# Mutational notes on a minibinder against bacterial 8-oxo-dGTP diphosphatase

The target is 8-oxo-dGTP diphosphatase from Bacteria.

Target sequence: MSGMPVTVVAAMIWQQQRILICQRREIDPFPGKWEFPGGKVESGEEPRAALGRELFEELGIRARIGEEVAQVEHQYPGNSLVHLLFFTVQDFDGVPENRVFQQILWVSPQELSGFDFLEADRPLIERIAGREFSPPAPRRGDRSRTAREGSAAEGSLNATMQIEGEQENQGETE

Starting minibinder sequence: RPLSVRETLERLIRRADSPEQREAYARLLRDYEANGGRLDLEAFAAVMMPVDRDQRRVYRLAVREQ

Predicted starting complex, target first:
Amino acid sequence: MSGMPVTVVAAMIWQQQRILICQRREIDPFPGKWEFPGGKVESGEEPRAALGRELFEELGIRARIGEEVAQVEHQYPGNSLVHLLFFTVQDFDGVPENRVFQQILWVSPQELSGFDFLEADRPLIERIAGREFSPPAPRRGDRSRTAREGSAAEGSLNATMQIEGEQENQGETE
Amino acid sequence: RPLSVRETLERLIRRADSPEQREAYARLLRDYEANGGRLDLEAFAAVMMPVDRDQRRVYRLAVREQ
């Protein structure tokens, strides 16, 4: 295959030592597979800016993108090489809303191996489950607001029954 | 107006990254037309990647129609 590589960005979003994972809809290709939120970097777009855009589109959060912690190259048959860049995120405004997935779920690193992830994500899953990555240190103020609600369901493959209905500002147009 | 399955497949053919990918899409389009407008979802899935929005659009449309 001789096409240009496709750059994809994805987020390892941490909250209280758990990571947000997302399940693809049954009507999507790779139905029911799990993935980290993210998407393709568009022409002329910086990778971190692309990730911020995707997180807002998919989850409604305004995230501060942390460090790039992993890269994976993967070849899907008949497609360009995918160059996948993973970034940490622990600092964001808003509460994640499921805008495009079958479900979203906060899980501990130890639980990840029980989920059927996209093939390209599997090397990262093994590294996270092996505790290669520590959660970023809490930012100031995190401790004082812990345990408020508004999260995906914990520790389960079950769909979240209820996503808090907080809409962010939705004044955008055009 | 939204693109149809045919129109999106034609777009995938035009934007294919390699001759092999273009031929795979072209075969899918030919089979789709020969099969009364039914896309072979298993054959399509075999040449997809998770992050391509045009591929996802075609897949979703076909799933709904079939």
């Amino acid at each position: 295959m001789s096409g240009m590589p496709v750059t994809v960005v994805a987020a390892m979003i941490w909250q209280q030592q758990r990571i947000l994972i997302c399940q693809r809809r049954e009507i999507d290709p790779f139905p029911g597979k799990w993935e980290f939120p993210g998407g393709k970097v568009e022409s002329g777009e910086e990778p971190r800016a692309a990730l911020g855009r995707e997180l807002f589109e998919e989850l409604g959060i305004r995230a501060r993108i942390g460090e790039e912690v992993a890269q994976v190259e993967h070849q899907y048959p008949g497609n360009s090489l995918v160059h996948l860049l993973f970034f940490t995120v622990q600092d964001f405004d808003g509460v994640p809303e499921n805008r495009v997935f079958q479900q979203i779920l906060w899980v501990s690193p130890q639980e990840l191996s029980g989920f059927d992830f996209l093939e390209a994500d599997r090397p990262l899953i093994e590294r996270i489950a092996g505790r290669e990555f520590s959660p970023p240190a809490p930012r100031r103020g995190d401790r004082s607001r812990t345990a408020r609600e508004g999260s995906a369901a914990e520790g389960s493959l079950n769909a979240t029954m209820q996503i808090e209905g907080e809409q962010e500002n939705q004044g955008e147009t055009e | 107006r939204p693109l149809s399955v045919r129109e999106t497949l034609e777009r995938l053919i035009r934007r294919a990254d390699s001759p092999e990918q273009r031929e795979a899409y072209a075969r899918l389009l030919r089979d789709y037309e020969a099969n009364g407008g039914r896309l072979d979802l298993e054959a399509f899935a075999a040449v997809m990647m998770p992050v391509d929005r045009d591929q996802r659009r075609v897949y979703r449309l076909a799933v709904r129609e079939q």

Every structure and every judgement of binding given here is a computational prediction, not a measurement.

## 1. Asp17Asn and Met48Ser

The mutant carrying the loop mutations Asp17Asn and Met48Ser scores above the baseline, here the starting design, and becomes the new baseline. Asn17 keeps the hydrogen bond that Asp17 makes to target Ser80. Ser48 gives up Met48's packing on target Pro29 and Phe30, but its backbone still hydrogen-bonds to target Asn79. Binder Arg53 also no longer sits close to the like-charged target Arg53, which may help. The two mutations are not separated.

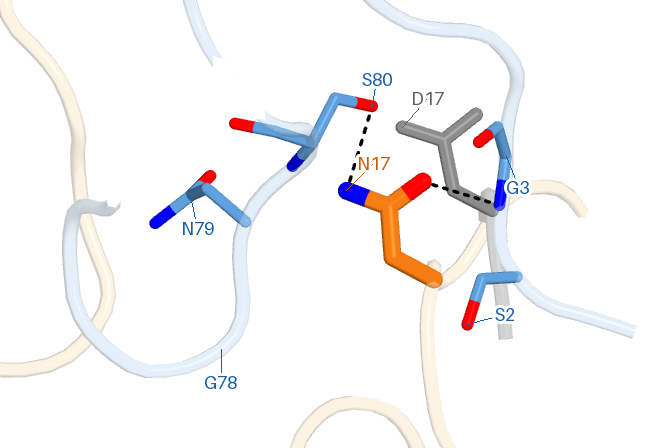
Close-up of Asp17Asn, with the old side chain in gray, the new one in orange and target residues Ser2, Gly3, Gly78, Asn79 and Ser80 in blue. These views use one predicted model apiece and draw its polar contacts as dashes; only those that persist from model to model count as bonds in the text.

## 2. Asn17Ser and Met49Asp

Combining Asn17Ser with Met49Asp is predicted to weaken binding by a large margin, so the baseline stays. In the baseline, Asn17 hydrogen-bonds to target Ser80 and Met49 packs on target Tyr76 and Asn79. The mutant's complex is not predicted confidently enough to read new contacts. One plausible reason is that Asp, short and charged, is a poor substitute for Met's hydrophobic packing.

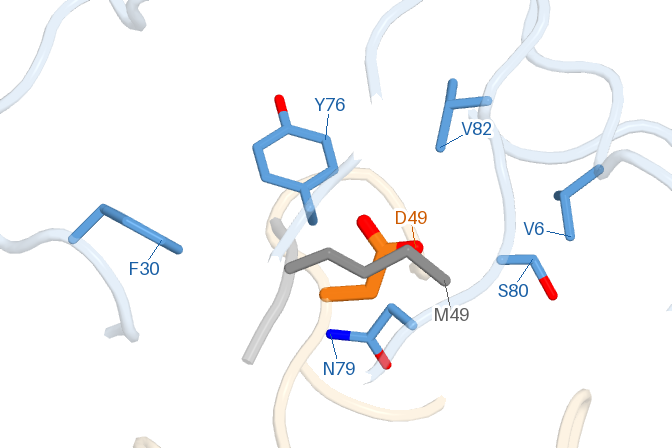
Close-up of Met49Asp with target residues Val6, Phe30, Tyr76, Asn79, Ser80 and Val82.

## 3. Gln21Phe and Arg53Gln

With Gln21Phe on helix 2 and Arg53Gln on helix 4, the mutant is a poorer predicted binder, and the baseline is kept. Gln21 hydrogen-bonds to target Asn79 and to the backbone of target Gly78; Phe21 only packs on Gly78. Binder Arg53 forms a salt bridge with target Glu42, whereas Gln53 has no lasting contact. Both new side chains lack something the old ones offer, hydrogen bonding at 21 and charge at 53, and either loss could contribute.

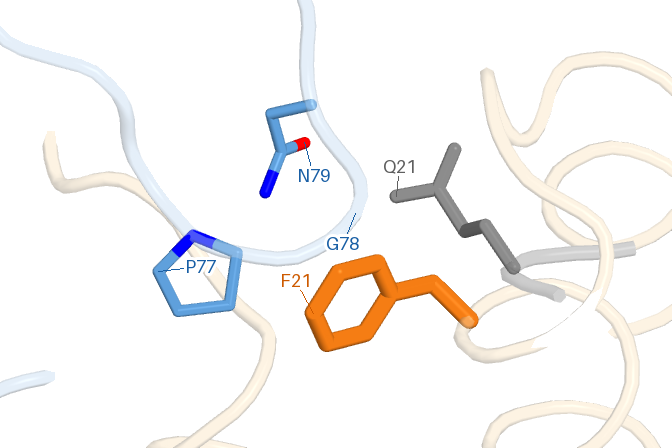
Close-up of Gln21Phe with target residues Pro77, Gly78 and Asn79.

## 4. Ser48Gly and Tyr59Glu

For the mutant with Ser48Gly and Tyr59Glu, the predicted effect is strongly negative, and the baseline is unchanged. Ser48 offers a backbone hydrogen bond to target Asn79, while Tyr59, on helix 4, packs on target Ile27, Asp28 and Pro29. No reliable arrangement is modelled for the replacements. Glu59 would bring negative charge towards Asp28 in place of an aromatic ring, a likely source of trouble, though the share of Ser48Gly is unknown.

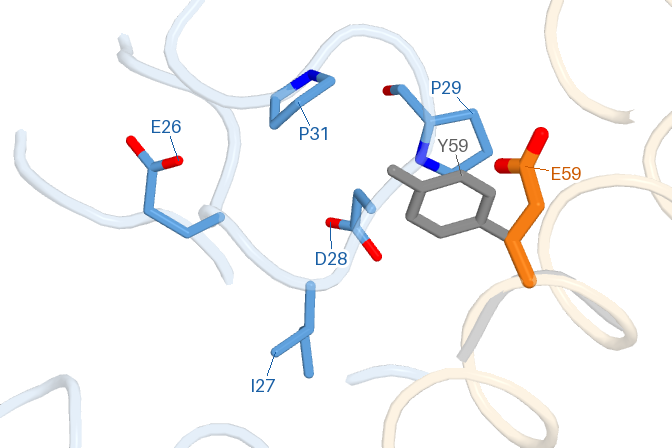
Close-up of Tyr59Glu, laid onto the earlier design's pose, with target residues Glu26, Ile27, Asp28, Pro29 and Pro31.

## 5. Asn17Glu and Ser48Pro

The pairing of Asn17Glu with Ser48Pro scores far below the baseline, which remains in place. The baseline residues supply a hydrogen bond from Asn17 to target Ser80 and one from the backbone of Ser48 to target Asn79. What becomes of these is unclear, because the mutant's binding mode is uncertain. Pro is rigid and may disturb the backbone contact at 48, but the pair cannot be untangled.

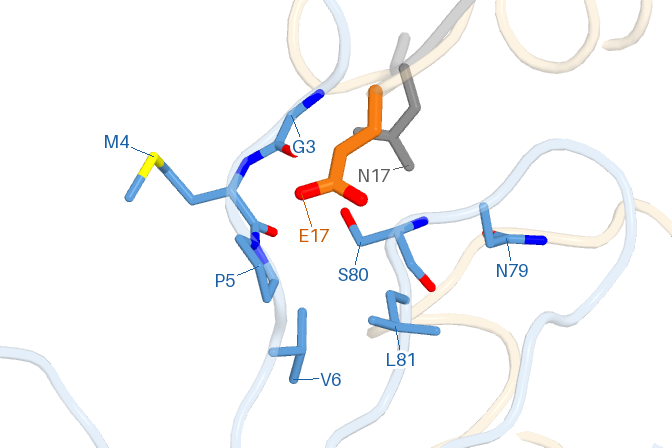
Close-up of Asn17Glu, laid onto the earlier design's pose, with target residues Gly3, Met4, Pro5, Val6, Asn79, Ser80 and Leu81.

## 6. Met49Glu

On its own, Met49Glu is predicted to diminish binding greatly, and the baseline stands. Met49 packs on target Tyr76 and Asn79 from its loop. Glu is of similar length but charged, and the prediction does not settle on a trustworthy position for it. Why this mutation costs so much in this setting is not something the contacts reveal.

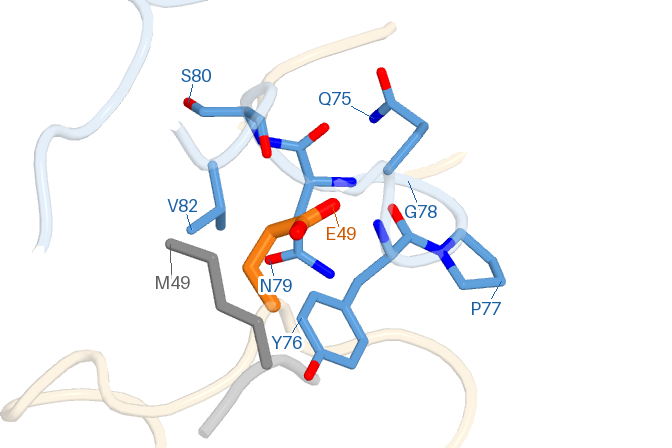
Close-up of Met49Glu, laid onto the earlier design's pose, with target residues Gln75, Tyr76, Pro77, Gly78, Asn79, Ser80 and Val82.

## 7. Asn17Tyr and Tyr59Leu

The mutant joining Asn17Tyr to Tyr59Leu is a far poorer predicted binder than the baseline, which is retained. Asn17 has its hydrogen bond to target Ser80, and Tyr59 lies against target Ile27, Asp28 and Pro29. Neither new residue is placed with confidence. Leu is hydrophobic but smaller than Tyr and not aromatic, so it may cover this patch less well; the bulky Tyr17 could equally be at fault.

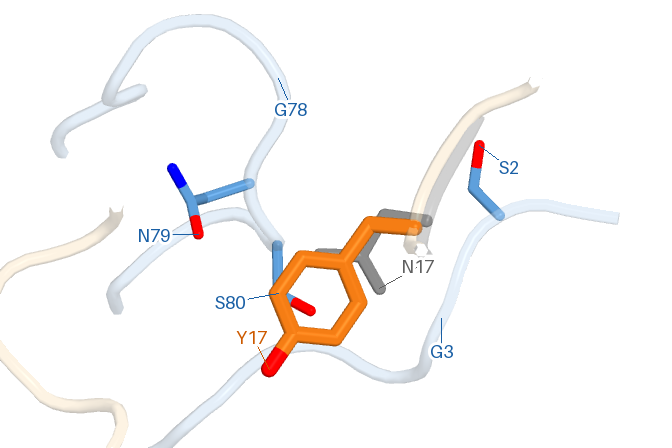
Close-up of Asn17Tyr, laid onto the earlier design's pose, with target residues Ser2, Gly3, Gly78, Asn79 and Ser80.

## 8. Ser48Asn

The single mutation Ser48Asn has a large negative predicted effect, leaving the baseline as it was. Ser48 contacts target Asn79 through its backbone, and no dependable contact is modelled for Asn48. Size alone does not account for this, since the larger Met48 of the starting design holds the same backbone contact. The cause remains open.

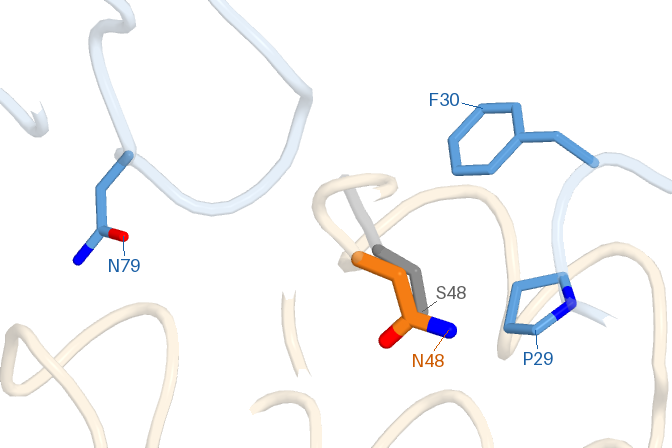
Close-up of Ser48Asn with target residues Pro29, Phe30 and Asn79.

## 9. Pro50Ile and Arg56Trp

Together, Pro50Ile and Arg56Trp are predicted to weaken binding severely, and the baseline carries on. Pro50 has a backbone hydrogen bond to target Arg24 and packs on target Phe30, Tyr76 and Leu118. Arg56 packs on target Asp28 and Pro29. The mutant gives no firm picture of either site. The bulk of Trp56 may be hard to fit, but Pro50Ile is an equally open suspect.

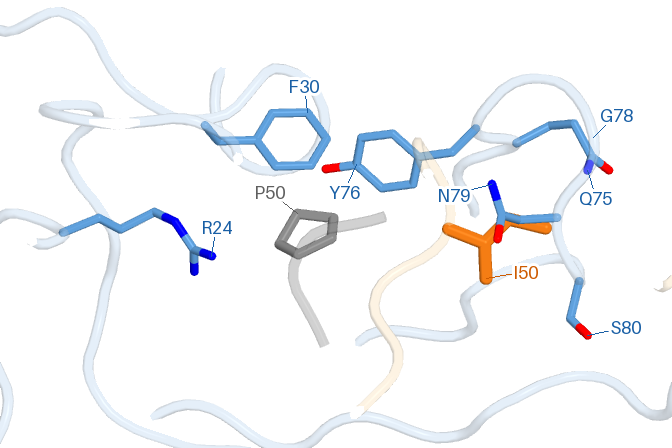
Close-up of Pro50Ile, laid onto the earlier design's pose, with target residues Arg24, Phe30, Gln75, Tyr76, Gly78, Asn79 and Ser80.

## 10. Asn17Ser

Tested alone, Asn17Ser scores level with the baseline, which is not replaced. The hydrogen bond from Asn17 to target Ser80 disappears. In exchange, Ser17 forms a backbone-to-backbone hydrogen bond with target Ser2 and packs on target Asn79. These gains may offset the loss, as Ser is also small and polar.

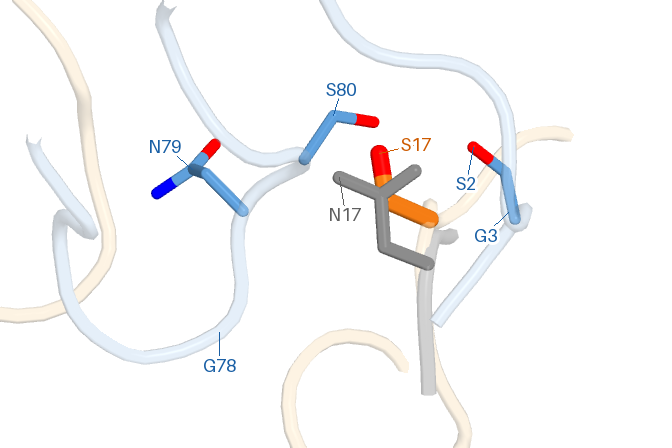
Close-up of Asn17Ser with target residues Ser2, Gly3, Gly78, Asn79 and Ser80.

## 11. Val47Leu and Arg56Gln

The mutant with Val47Leu and Arg56Gln is predicted to bind about as well as the baseline, which stays. Leu47 preserves the backbone hydrogen bond that Val47 makes to target Asn79. Arg56 packs on target Asp28 and Pro29, while Gln56 has only marginal contact with target Arg24 and Pro29. Gln is polar like Arg, which may be enough at this site.

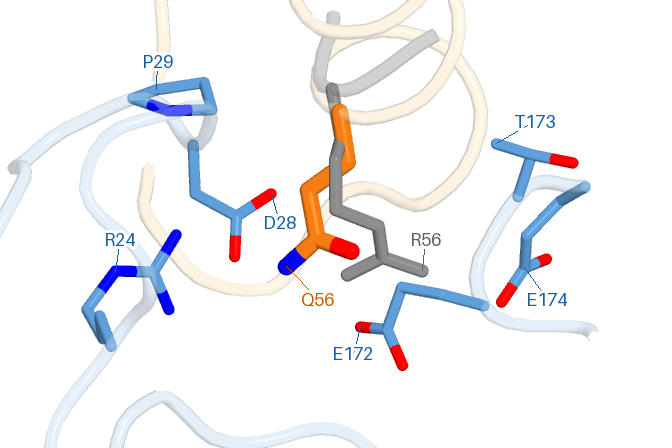
Close-up of Arg56Gln with target residues Arg24, Asp28, Pro29, Glu172, Thr173 and Glu174.

## 12. Ala45Glu

Ala45Glu, on helix 3, is predicted to strengthen binding, and the mutant becomes the new baseline. Ala45 has no lasting contact with the target. Glu45 hydrogen-bonds to the backbone of target Phe30 and packs on the same residue. The longer, polar side chain probably accounts for the gain, since it can make a hydrogen bond that Ala cannot.

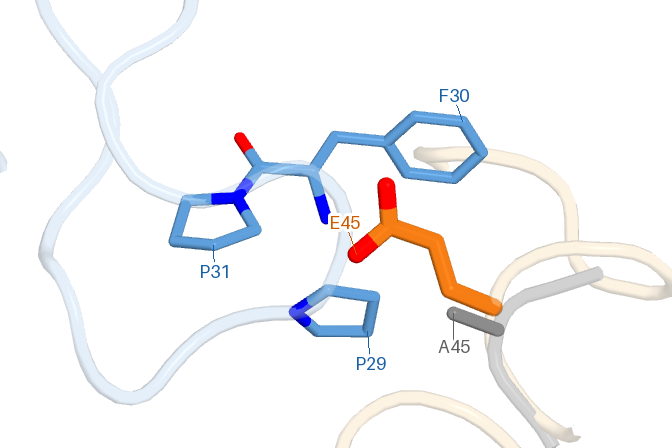
Close-up of Ala45Glu with target residues Pro29, Phe30 and Pro31.

## 13. Met49Glu and Val51Ser

The double mutant Met49Glu and Val51Ser is a better predicted binder and is carried forward as the baseline. Glu49 keeps Met49's packing on target Tyr76 and Asn79 and adds Val82. At 51, contact shifts from target Val8, touched by Val, to target Lys40, touched by Ser. Binder Arg53 also regains a salt bridge with target Glu42. Small, polar Ser may suit the surroundings of charged Lys40 better than Val does. Met49Glu fails alone in an earlier baseline, so its benefit here appears to depend on context: Ser51, Glu45 or both.

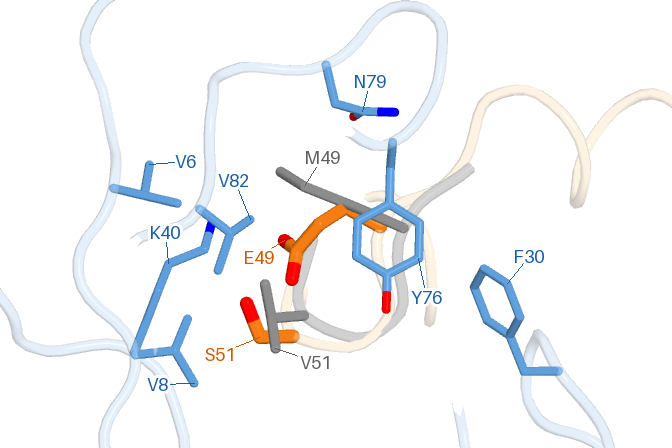
Close-up of Met49Glu and Val51Ser with target residues Val6, Val8, Phe30, Lys40, Tyr76, Asn79 and Val82.

## 14. Thr8Gln

Thr8Gln, on helix 1, is predicted to boost binding, and this mutant is the next baseline. Neither Thr8 nor Gln8 has a lasting contact with the target, so the interface offers no explanation for the gain.

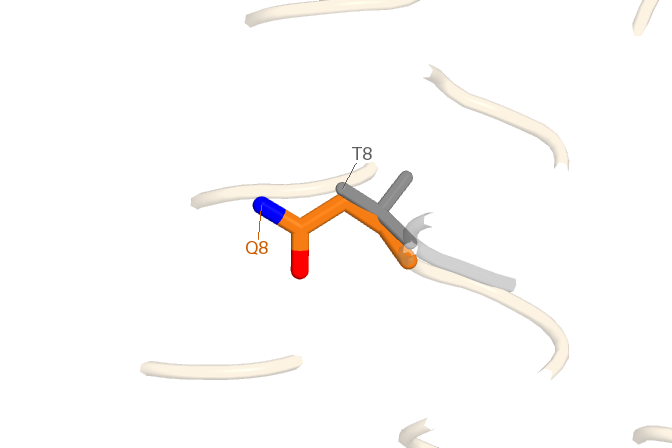
Close-up of Thr8Gln, with no target residue close enough to be drawn.

## 15. Asn17Ser and Glu45Ala

Putting Asn17Ser together with Glu45Ala gives a mutant that scores below the baseline, which is retained. Asn17, now only lightly touching target Gly3 and Ser80, gives way to a Ser17 without lasting contact. Ala45 packs on target Pro29 and Phe30 but loses Glu45's hydrogen bond to the Phe30 backbone, a likely part of the cost. Other contacts shift too: the backbone hydrogen bond from Val47 to target Asn79 is lost, and Gln21 exchanges its hydrogen bond to Asn79 for one to Ser80.

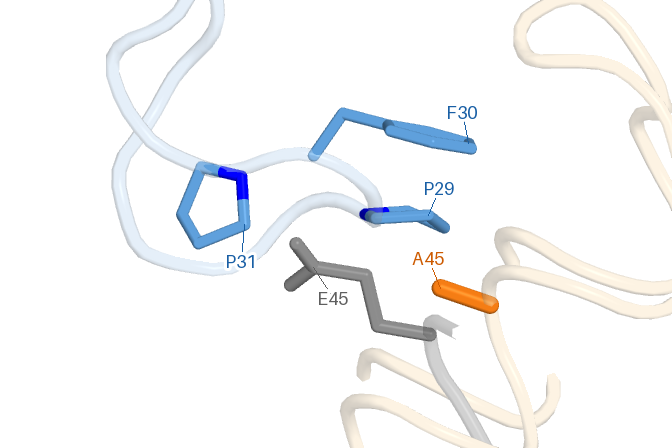
Close-up of Glu45Ala with target residues Pro29, Phe30 and Pro31.

## 16. Asp52Trp and Arg56Ile

The mutant with Asp52Trp and Arg56Ile is predicted to bind far more weakly, and the baseline is kept. Asp52 forms a salt bridge with target Lys40, and Arg56 packs on target Asp28 and Pro29. The new contacts cannot be read with confidence. Uncharged Trp52 cannot form that salt bridge, which is a probable factor, though Arg56Ile may add to the damage.

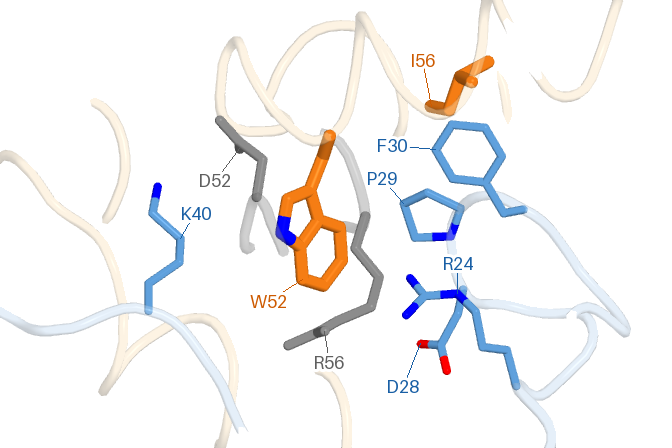
Close-up of Asp52Trp and Arg56Ile with target residues Arg24, Asp28, Pro29, Phe30 and Lys40.

## The final design

The best design is the mutant from section 14, predicted to be a far better binder than the starting design. It combines Thr8Gln, Asp17Asn, Ala45Glu, Met48Ser, Met49Glu and Val51Ser.

Final minibinder sequence: RPLSVREQLERLIRRANSPEQREAYARLLRDYEANGGRLDLEAFEAVSEPSDRDQRRVYRLAVREQ

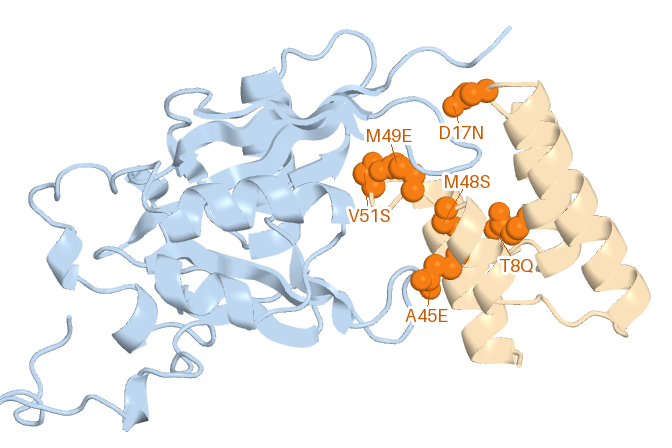
The whole final complex, with the target in pale blue, the binder in pale orange and the side chains that differ from the start as orange spheres.

## What this target wants from a binder

The predictions favor a binder whose 45–52 stretch and helix 4 together cover target Arg24 to Phe30, Lys40 and Tyr76 to Asn79. At 45, they favor a side chain long and polar enough to hydrogen-bond to the Phe30 backbone, as Glu does. Position 48 calls for caution: Ser works, Asn alone does not, and Gly and Pro appear only in failing pairs. At 49, Glu is favored alongside Ser51 and Glu45, but not in the earlier setting; Asp fails there in a pair.

Pro50 and Asp52 are best kept, the latter for its salt bridge with Lys40, although each is tested only alongside a change at 56. Position 56 accepts polar Gln, while the mutants with Trp or Ile there do badly. Tyr59 seems to need its aromatic ring against Ile27, Asp28 and Pro29, since both pairs that remove it fail. Gln21 probably matters for its hydrogen bonding. Position 17 tolerates small polar residues, Asn or Ser.

Arg60, which forms a salt bridge with target Asp28, and Val63, which packs on target Ile27, look useful but are never varied. The gain from Gln8 is a reminder that a helpful mutation may lie outside the interface, for reasons the contacts do not show.